# Design review: a minibinder for a Ferrovibrio hemerythrin family protein

The target is a hemerythrin family protein from Ferrovibrio.

Target sequence: MFTLTASMMTGIPQIDAEHRELVEIINTLAEAERHLRSEDAAAALERFRQELESHFQREEAHLESIRFPGLAAHGEHHVKTLDRLQMIRADSAAQTERPGGVATICFDELLRVVLKQDLEVVNWMADGNLRRK

Starting binder sequence: SSKKERKLERKYLNVALNLTDEEDAEEFMDEVFKEFGVSKKEQKAFKKLFKKNGGSLSVLLAIAYHIIKKAFEKQQ

This is the structural model for those sequences.
């Protein structure tokens, strides 16, 4: 079962709630994989992709509204992440041979891209408020 | 958990989120092991666990957080 620790909270309730919803989908995927329910695993992965895409769209709209200077770089990582997840669906041999399964890949992507980027934005906003008048 | 414990967890979270490959992950673990005086026997066990799970970032963080938690429990 995958969990988010207290140290992984951004402090923004809406963002932290969205991260928890993504982890819930990842745990549904992990359970389906453990029980060899391939149709349920494929459905959970597609649900994760869709919710992740929605999360990215909301982030990008927010970044544009605050004129975040790293918007283009975040968007590039978003496209690469979604493409990678789609390639995983297309490569069923990789799904069956990976230690920890596809759920582990999804959780690592959540940490490496989603959490990292949301923390970067929160930190930038805190610094920007100190510089703005 | 204590304020110091959460500060250390956030420090290692930030380092782990910027790792690029398995060699960086082993260096990360070695740094944690050195910081908290982890025995050679336990170091080998943690590295085996990490590799057995495909070099997962989530497992790497679980190892670091476990070591930190145990260190603060021993201070009581």
């Amino acid at each position: 079962m995958f969990t988010l620790t207290a140290s992984m909270m951004t402090g923004i309730p809406q963002i932290d709630a969205e991260h928890r919803e993504l982890v819930e989908i990842i745990n549904t995927l992990a359970e389906a994989e453990r029980h060899l329910r391939s149709e349920d695993a494929a459905a959970a992965l597609e649900r994760f992709r869709q919710e992740l895409e929605s999360h990215f769209q909301r982030e990008e709209a927010h970044l544009e509204s605050i004129r975040f200077p790293g918007l283009a770089a975040h968007g590039e990582h978003h496209v690469k992440t979604l493409d990678r997840l789609q390639m995983i669906r297309a490569d069923s041999a990789a799904q069956t041979e990976r230690p920890g399964g596809v759920a582990t890949i999804c959780f690592d992507e959540l940490l490496r891209v989603v959490l990292k980027q949301d923390l970067e934005v929160v930190n930038w906003m805190a610094d920007g408020n100190l510089r703005r008048k | 958990s204590s304020k110091k414990e959460r500060k250390l967890e956030r420090k290692y979270l930030n380092v782990a989120l910027n790792l690029t490959d398995e060699e960086d992950a082993e260096e990360f673990m070695d740094e944690v092991f050195k910081e908290f005086g982890v025995s050679k026997k336990e170091q080998k066990a943690f590295k085996k666990l990490f590799k057995k799970n495909g070099g997962s970032l989530s497992v790497l963080l679980a190892i670091a957080y476990h070591i930190i938690k145990k260190a603060f429990e021993k201070q009581q």

All structures and outcomes here come from computation, not from measurement.

## 1. N18E

N18E leaves predicted affinity about the same. In binder helix 1, Asn18 hydrogen-bonds to target Lys116. Glutamate makes this a salt bridge but lies near target Glu120, whose like charge may cancel the benefit. The starting design remains the template, the best design so far, on which each variant is built.

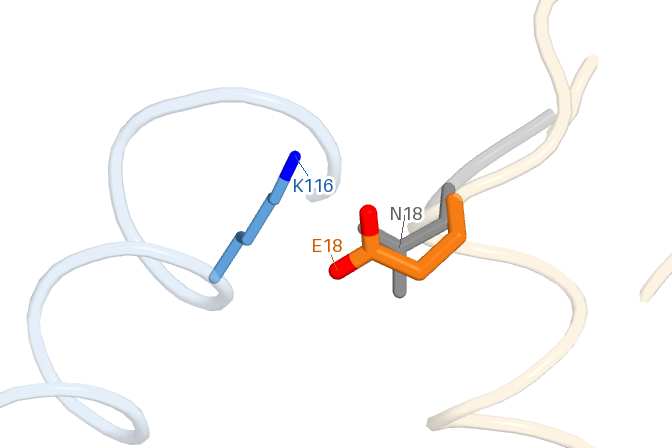
N18E beside target Lys116, with the old side chain gray, the new one orange and the target blue. Dashes in these pictures mark polar contacts in a single prediction; only those that persist from model to model count as bonds in the text.

## 2. E35K

With E35K, computed binding goes up. Neither side chain at this helix 2 position keeps contact with the target. Binder Ser58 gains a hydrogen bond to target Asp108, but the contacts do not show how the substitution would cause that. The variant becomes the template.

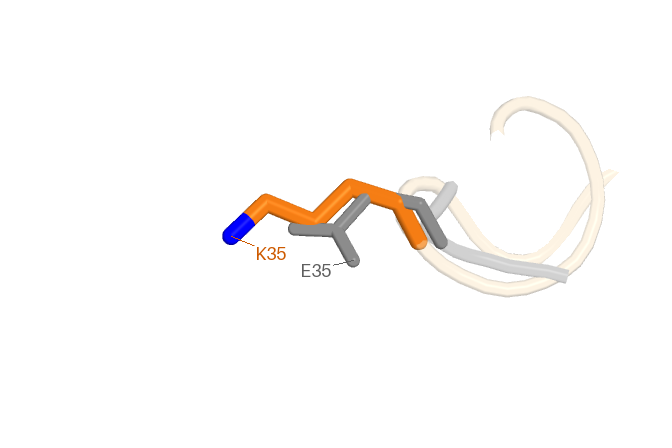
E35K, with no target residue near enough to draw.

## 3. R10P and S56D

Pairing R10P with S56D makes predicted binding far weaker. In the template, Arg10 of helix 1 hydrogen-bonds to the target backbone at Ser7 and Met9, while loop residue Ser56 grazes target Thr104 and Asp108. The variant cannot be placed reliably. Proline may disrupt the helix and aspartate may repel Asp108, but the pair does not separate these effects.

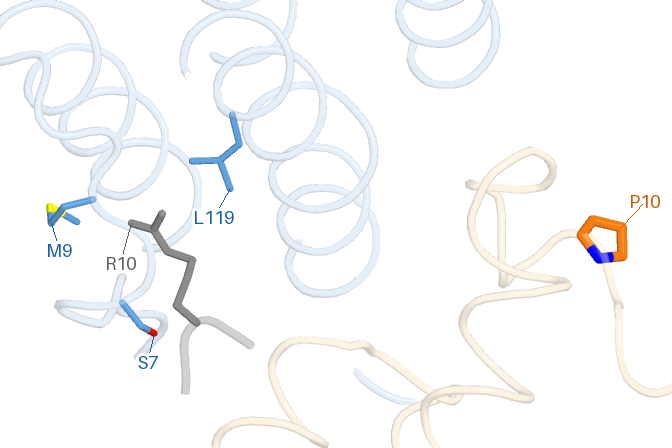
R10P overlaid on the template's pose, with target Ser7, Met9 and Leu119.

## 4. L13F and S58G

Predicted affinity falls with L13F and S58G. Binder Leu13, in helix 1, rests against target Met8 and Leu115; Ser58, in helix 4, meets target Phe107 and hydrogen-bonds to Asp108. The variant's placement is uncertain. Phenylalanine could crowd its site, or glycine could loosen the helix while removing a hydroxyl. Neither is kept.

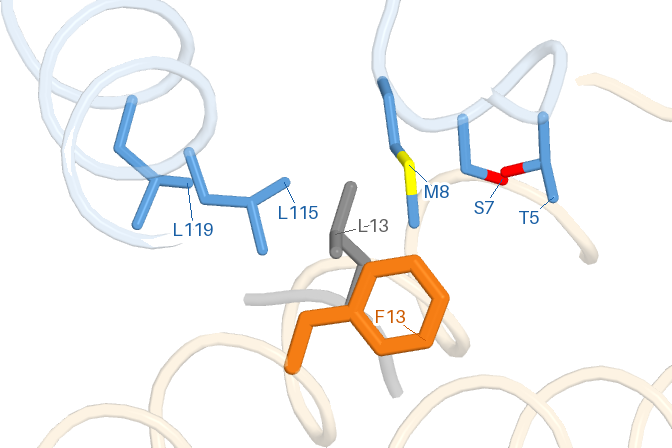
L13F with target Thr5, Ser7, Met8, Leu115 and Leu119.

## 5. S1Q and R6L

S1Q and R6L together strengthen predicted binding. In helix 1, Leu6 settles against target Ala6 and Ser7, which arginine only brushed. The binder's terminal Gln1 just reaches Ala6, where serine had no lasting contact. Closer packing by leucine is a plausible cause, though neither substitution is isolated. Both enter the template.

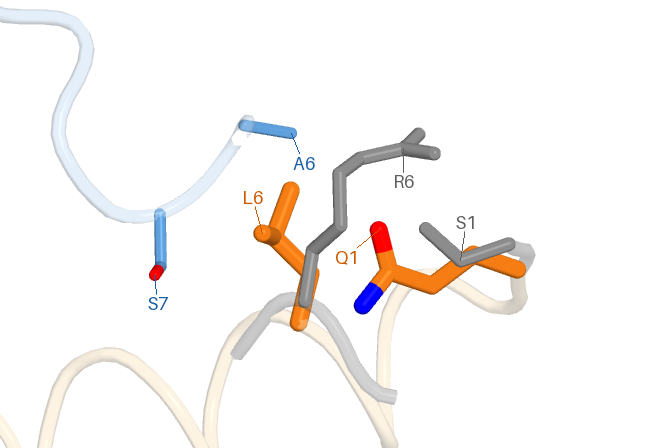
R6L and S1Q with target Ala6 and Ser7.

## 6. R10P

On its own, R10P sends computed binding sharply down. Binder Arg10's hydrogen bonds to the backbone of target Ser7 and Met9 go, and no dependable complex emerges. Proline lacks the amide hydrogen a helix needs, so distortion of helix 1 is likely. This could account for variant 3 without any harm from S56D.

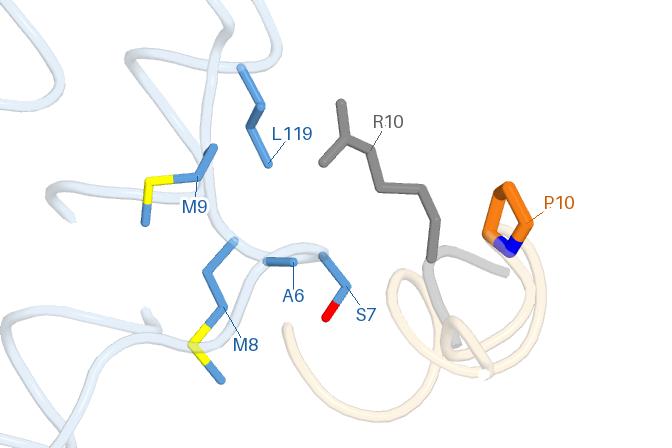
R10P laid onto the template's pose, with target Ala6, Ser7, Met8, Met9 and Leu119.

## 7. R10N and L17A

The variant carrying R10N and L17A has much lower predicted affinity. Both shorten helix 1 side chains: Arg10 reaches the target backbone, and Leu17 lies against target Leu111 and Lys116. Lost reach, lost hydrophobic packing or both may explain why the binder finds no clear position.

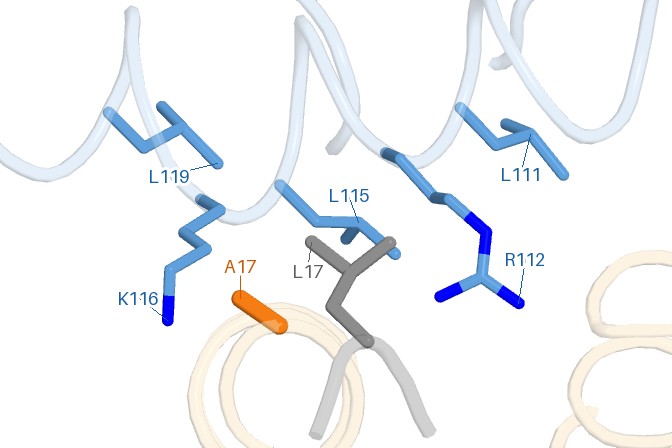
L17A with target Leu111, Arg112, Leu115, Lys116 and Leu119.

## 8. L17D

L17D alone greatly weakens predicted binding. A short, charged side chain replaces the leucine that meets target Leu111 and Lys116, and the modelled complex becomes unreliable. Burying a carboxylate is costly, which suggests this position needs nonpolar bulk. The template keeps Leu17.

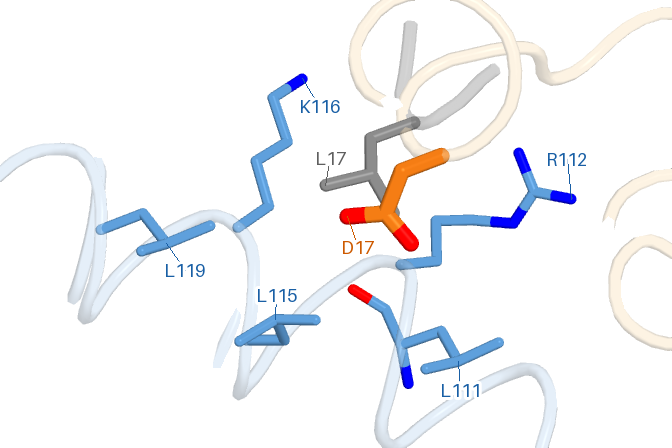
L17D superposed on the template's pose, with target Leu111, Arg112, Leu115, Lys116 and Leu119.

## 9. R10K and Y65F

Predicted affinity rises with R10K and Y65F. Binder Lys10 leans on target Ser7 in place of arginine's hydrogen bonds to the backbone. In helix 4, Phe65 keeps tyrosine's packing against target Thr5 but loses its hydrogen bond to Ser7. Those bonds therefore seem dispensable, although the contacts do not explain the gain. Both substitutions carry forward.

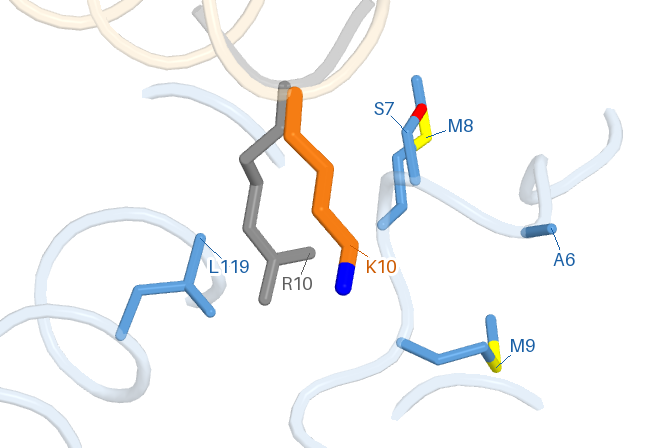
R10K with target Ala6, Ser7, Met8, Met9 and Leu119.

## 10. N53G and L57I

Computed binding holds steady under N53G and L57I. Position 53, in helix 3, only skims target Pro99 either way. In helix 4, Ile57 keeps leucine's contacts with target Leu111 and Arg112, while a backbone hydrogen bond to Asp108 gives way to packing. A similar hydrophobic residue appears tolerated, but the template is unchanged.

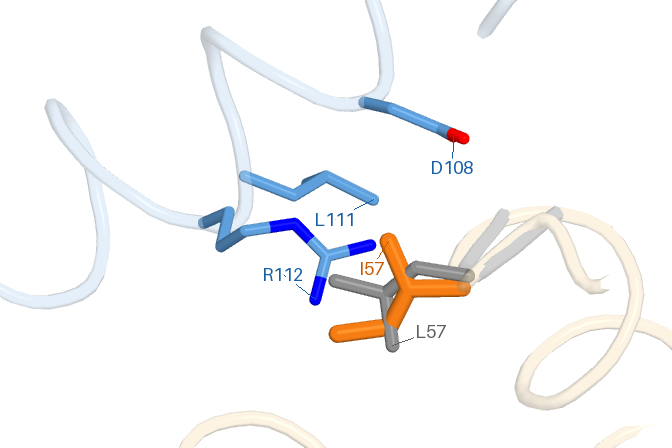
L57I with target Asp108, Leu111 and Arg112.

## 11. L6R and L19Y

With L6R and L19Y, predicted affinity falls steeply. Restoring binder Arg6 reduces the packing against target Ala6 and Ser7 to a faint touch on Ala6. In the binder loop, Leu19's backbone hydrogen bond to target Arg112 is lost, and tyrosine makes only marginal contact. Either loss may contribute, and neither substitution is retained.

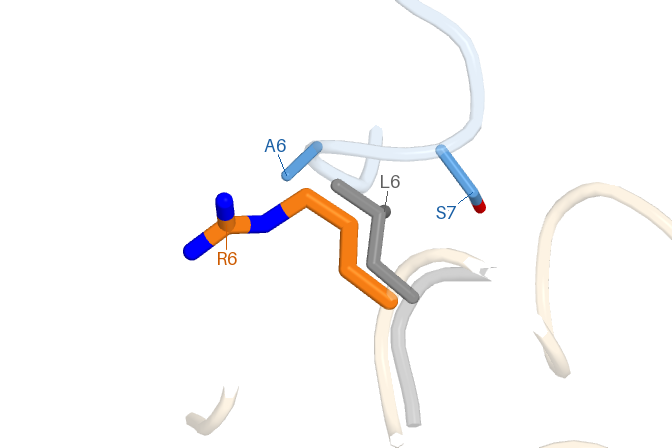
L6R with target Ala6 and Ser7.

## 12. L61M

L61M lowers computed binding. Leu61, in helix 4, lightly touches target Met8 and Leu111, whereas methionine holds no steady contact. A branched side chain may fit this space or support the helix better, so leucine stays.

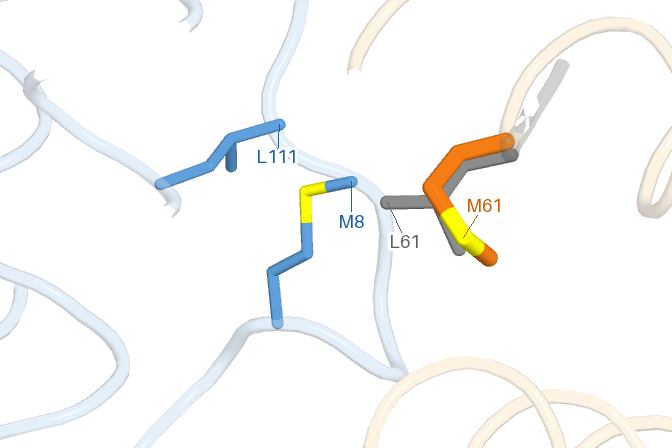
L61M with target Met8 and Leu111.

## 13. N18S and S56T

N18S with S56T makes little difference to predicted binding. Binder Ser18 scarcely reaches target Lys116, to which asparagine hydrogen-bonded. Binder Thr56 sits against target Thr104 and Asp108, but the side-chain hydrogen bonds from Ser56 and Ser58 to Asp108 disappear. New packing may offset the lost bonds. The template stands.

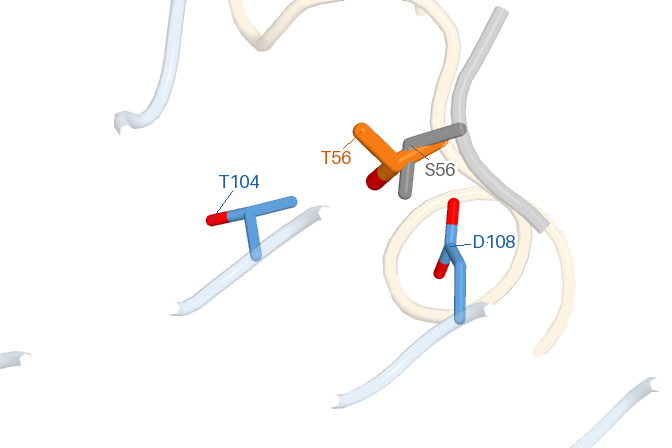
S56T with target Thr104 and Asp108.

## 14. D30E and S39P

Predicted affinity is essentially unchanged by D30E and S39P. Neither binder position, 30 in helix 2 or 39 in a loop, steadily engages the target before or after, which fits the outcome. Neither substitution is adopted.

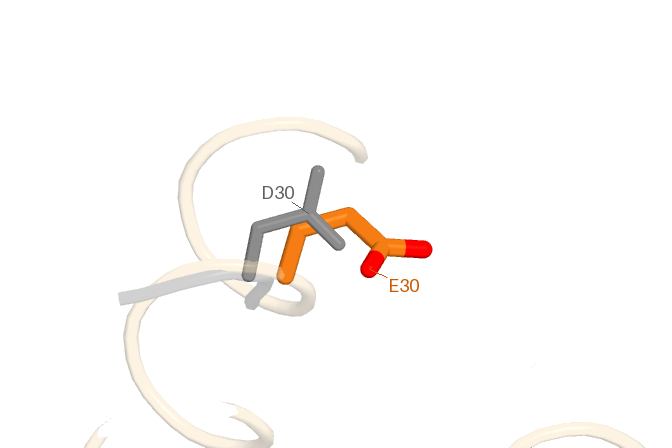
D30E, with no target residue close enough to show.

## 15. S58F and L61I

Computed binding goes up with S58F and L61I. Binder Phe58 loses serine's side-chain hydrogen bond to target Asp108, keeps the backbone one, and packs against target Phe2 as well as Phe107. Ile61 retains the light contacts with target Met8 and Leu111, while binder Leu13 loses its packing against target Leu115. The added aromatic contact may drive the gain, but the substitutions are not tested apart. Both join the template.

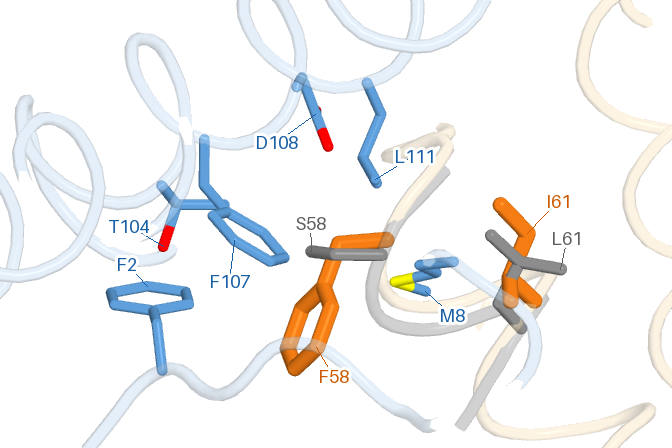
S58F and L61I with target Phe2, Met8, Thr104, Phe107, Asp108 and Leu111.

## 16. E9R and F58W

E9R and F58W leave predicted binding much weaker. The template's Glu9, in helix 1, only grazes target Ser7, while its Phe58 engages target Phe2, Phe107 and Asp108. The variant has no trustworthy bound arrangement. Tryptophan may be too large, though the charge reversal could also matter.

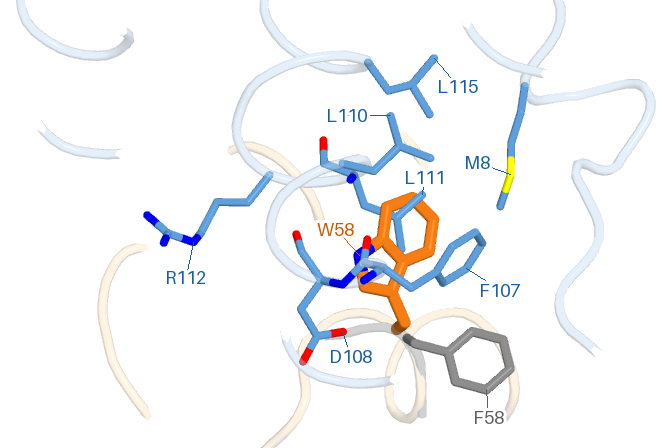
F58W overlaid on the template's pose, with target Met8, Phe107, Asp108, Leu110, Leu111, Arg112 and Leu115.

## 17. L13M and L57Q

Combining L13M and L57Q brings a large fall in predicted affinity. Binder Leu13 had rested on target Met8, and Leu57 on target Arg112, with a backbone hydrogen bond to Asp108. The new contacts cannot be assigned with confidence. Since isoleucine is tolerated at 57, glutamine's polarity is a reasonable suspect, but methionine may share the blame.

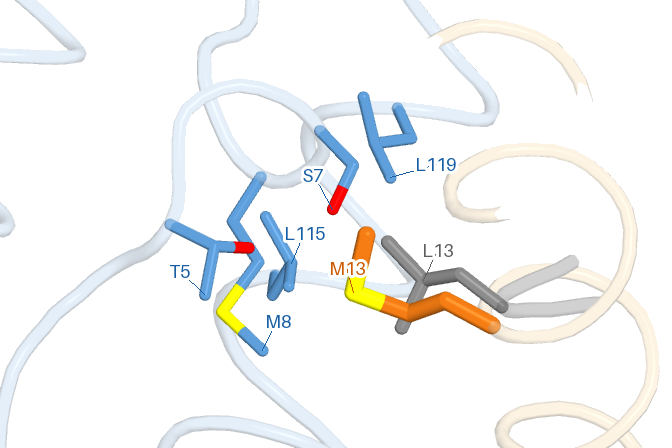
L13M laid onto the template's pose, with target Thr5, Ser7, Met8, Leu115 and Leu119.

## 18. L17K and G54D

Computed binding drops sharply with L17K and G54D. In the template, Leu17 nestles among target Leu111, Leu115 and Lys116, and loop residue Gly54 brushes target Pro99. No convincing complex is predicted. As with L17D, a charge in this largely nonpolar site is a likely cause, although replacing glycine could also strain the loop.

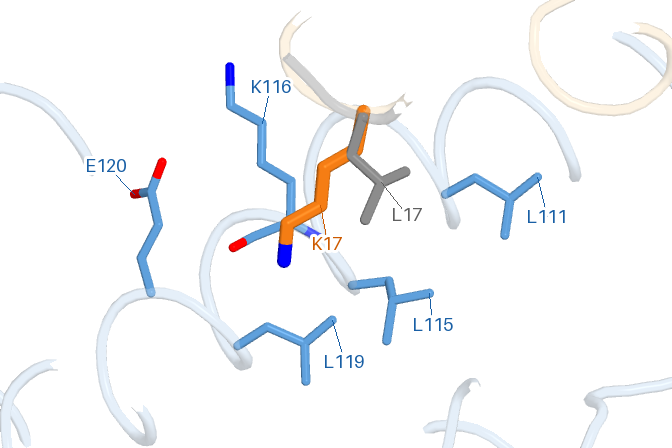
L17K superposed on the template's pose, with target Leu111, Leu115, Lys116, Leu119 and Glu120.

## 19. F65D

Predicted binding is weaker with F65D. The ring of binder Phe65 lies against target Thr5, which aspartate hardly reaches. Tyrosine and phenylalanine both make this contact, so losing the ring's surface probably explains the decline. Phe65 stays.

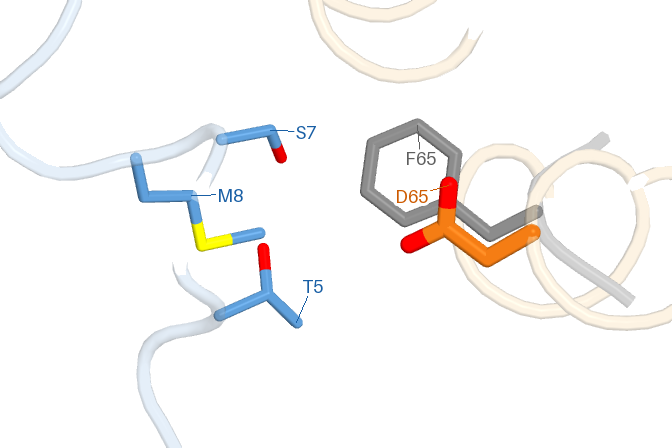
F65D with target Thr5, Ser7 and Met8.

## The final design and what the target wants

The best design overall is variant 15, which carries S1Q, R6L, R10K, E35K, S58F, L61I and Y65F. Its interface is modelled with confidence, and its predicted binding is far stronger than that of the starting design.

Final binder sequence: QSKKELKLEKKYLNVALNLTDEEDAEEFMDEVFKKFGVSKKEQKAFKKLFKKNGGSLFVLIAIAFHIIKKAFEKQQ

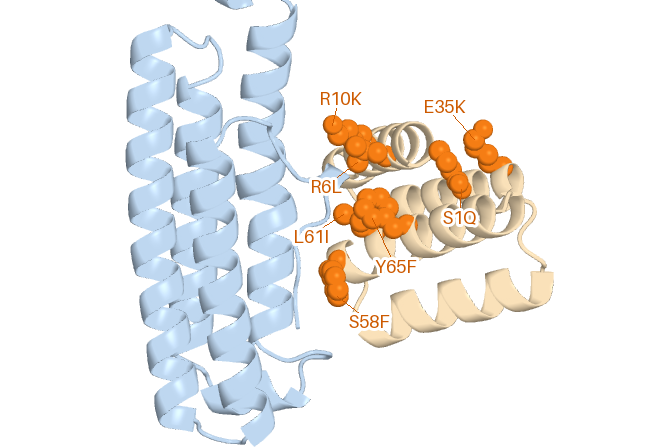
The final complex, with the target pale blue, the binder pale orange and side chains that differ from the start as orange spheres.

The predictions favor a mostly hydrophobic face built from binder helices 1 and 4. On helix 1, they favor leucine at 6 against target Ala6 and Ser7, at 13 against Met8, and at 17 against Leu111, Leu115 and Lys116. A long side chain such as lysine suits position 10, beside target Ser7.

Around helix 4, they favor hydrogen bonds to target Asp108 from binder Ser56 and the backbone at 57 and 58. Leucine or isoleucine suits 57 and 61, phenylalanine at 58 meets target Phe2 and Phe107, and an aromatic ring at 65 covers target Thr5. Binder Lys35 also helps in the predictions, despite having no steady target contact.

Single substitutions argue against proline at 10, aspartate at 17 or 65, and methionine at 61. The predictions also disfavor alanine or lysine at 17, phenylalanine or methionine at 13, glutamine at 57, and glycine or tryptophan at 58, though less certainly, because each appears only alongside another substitution.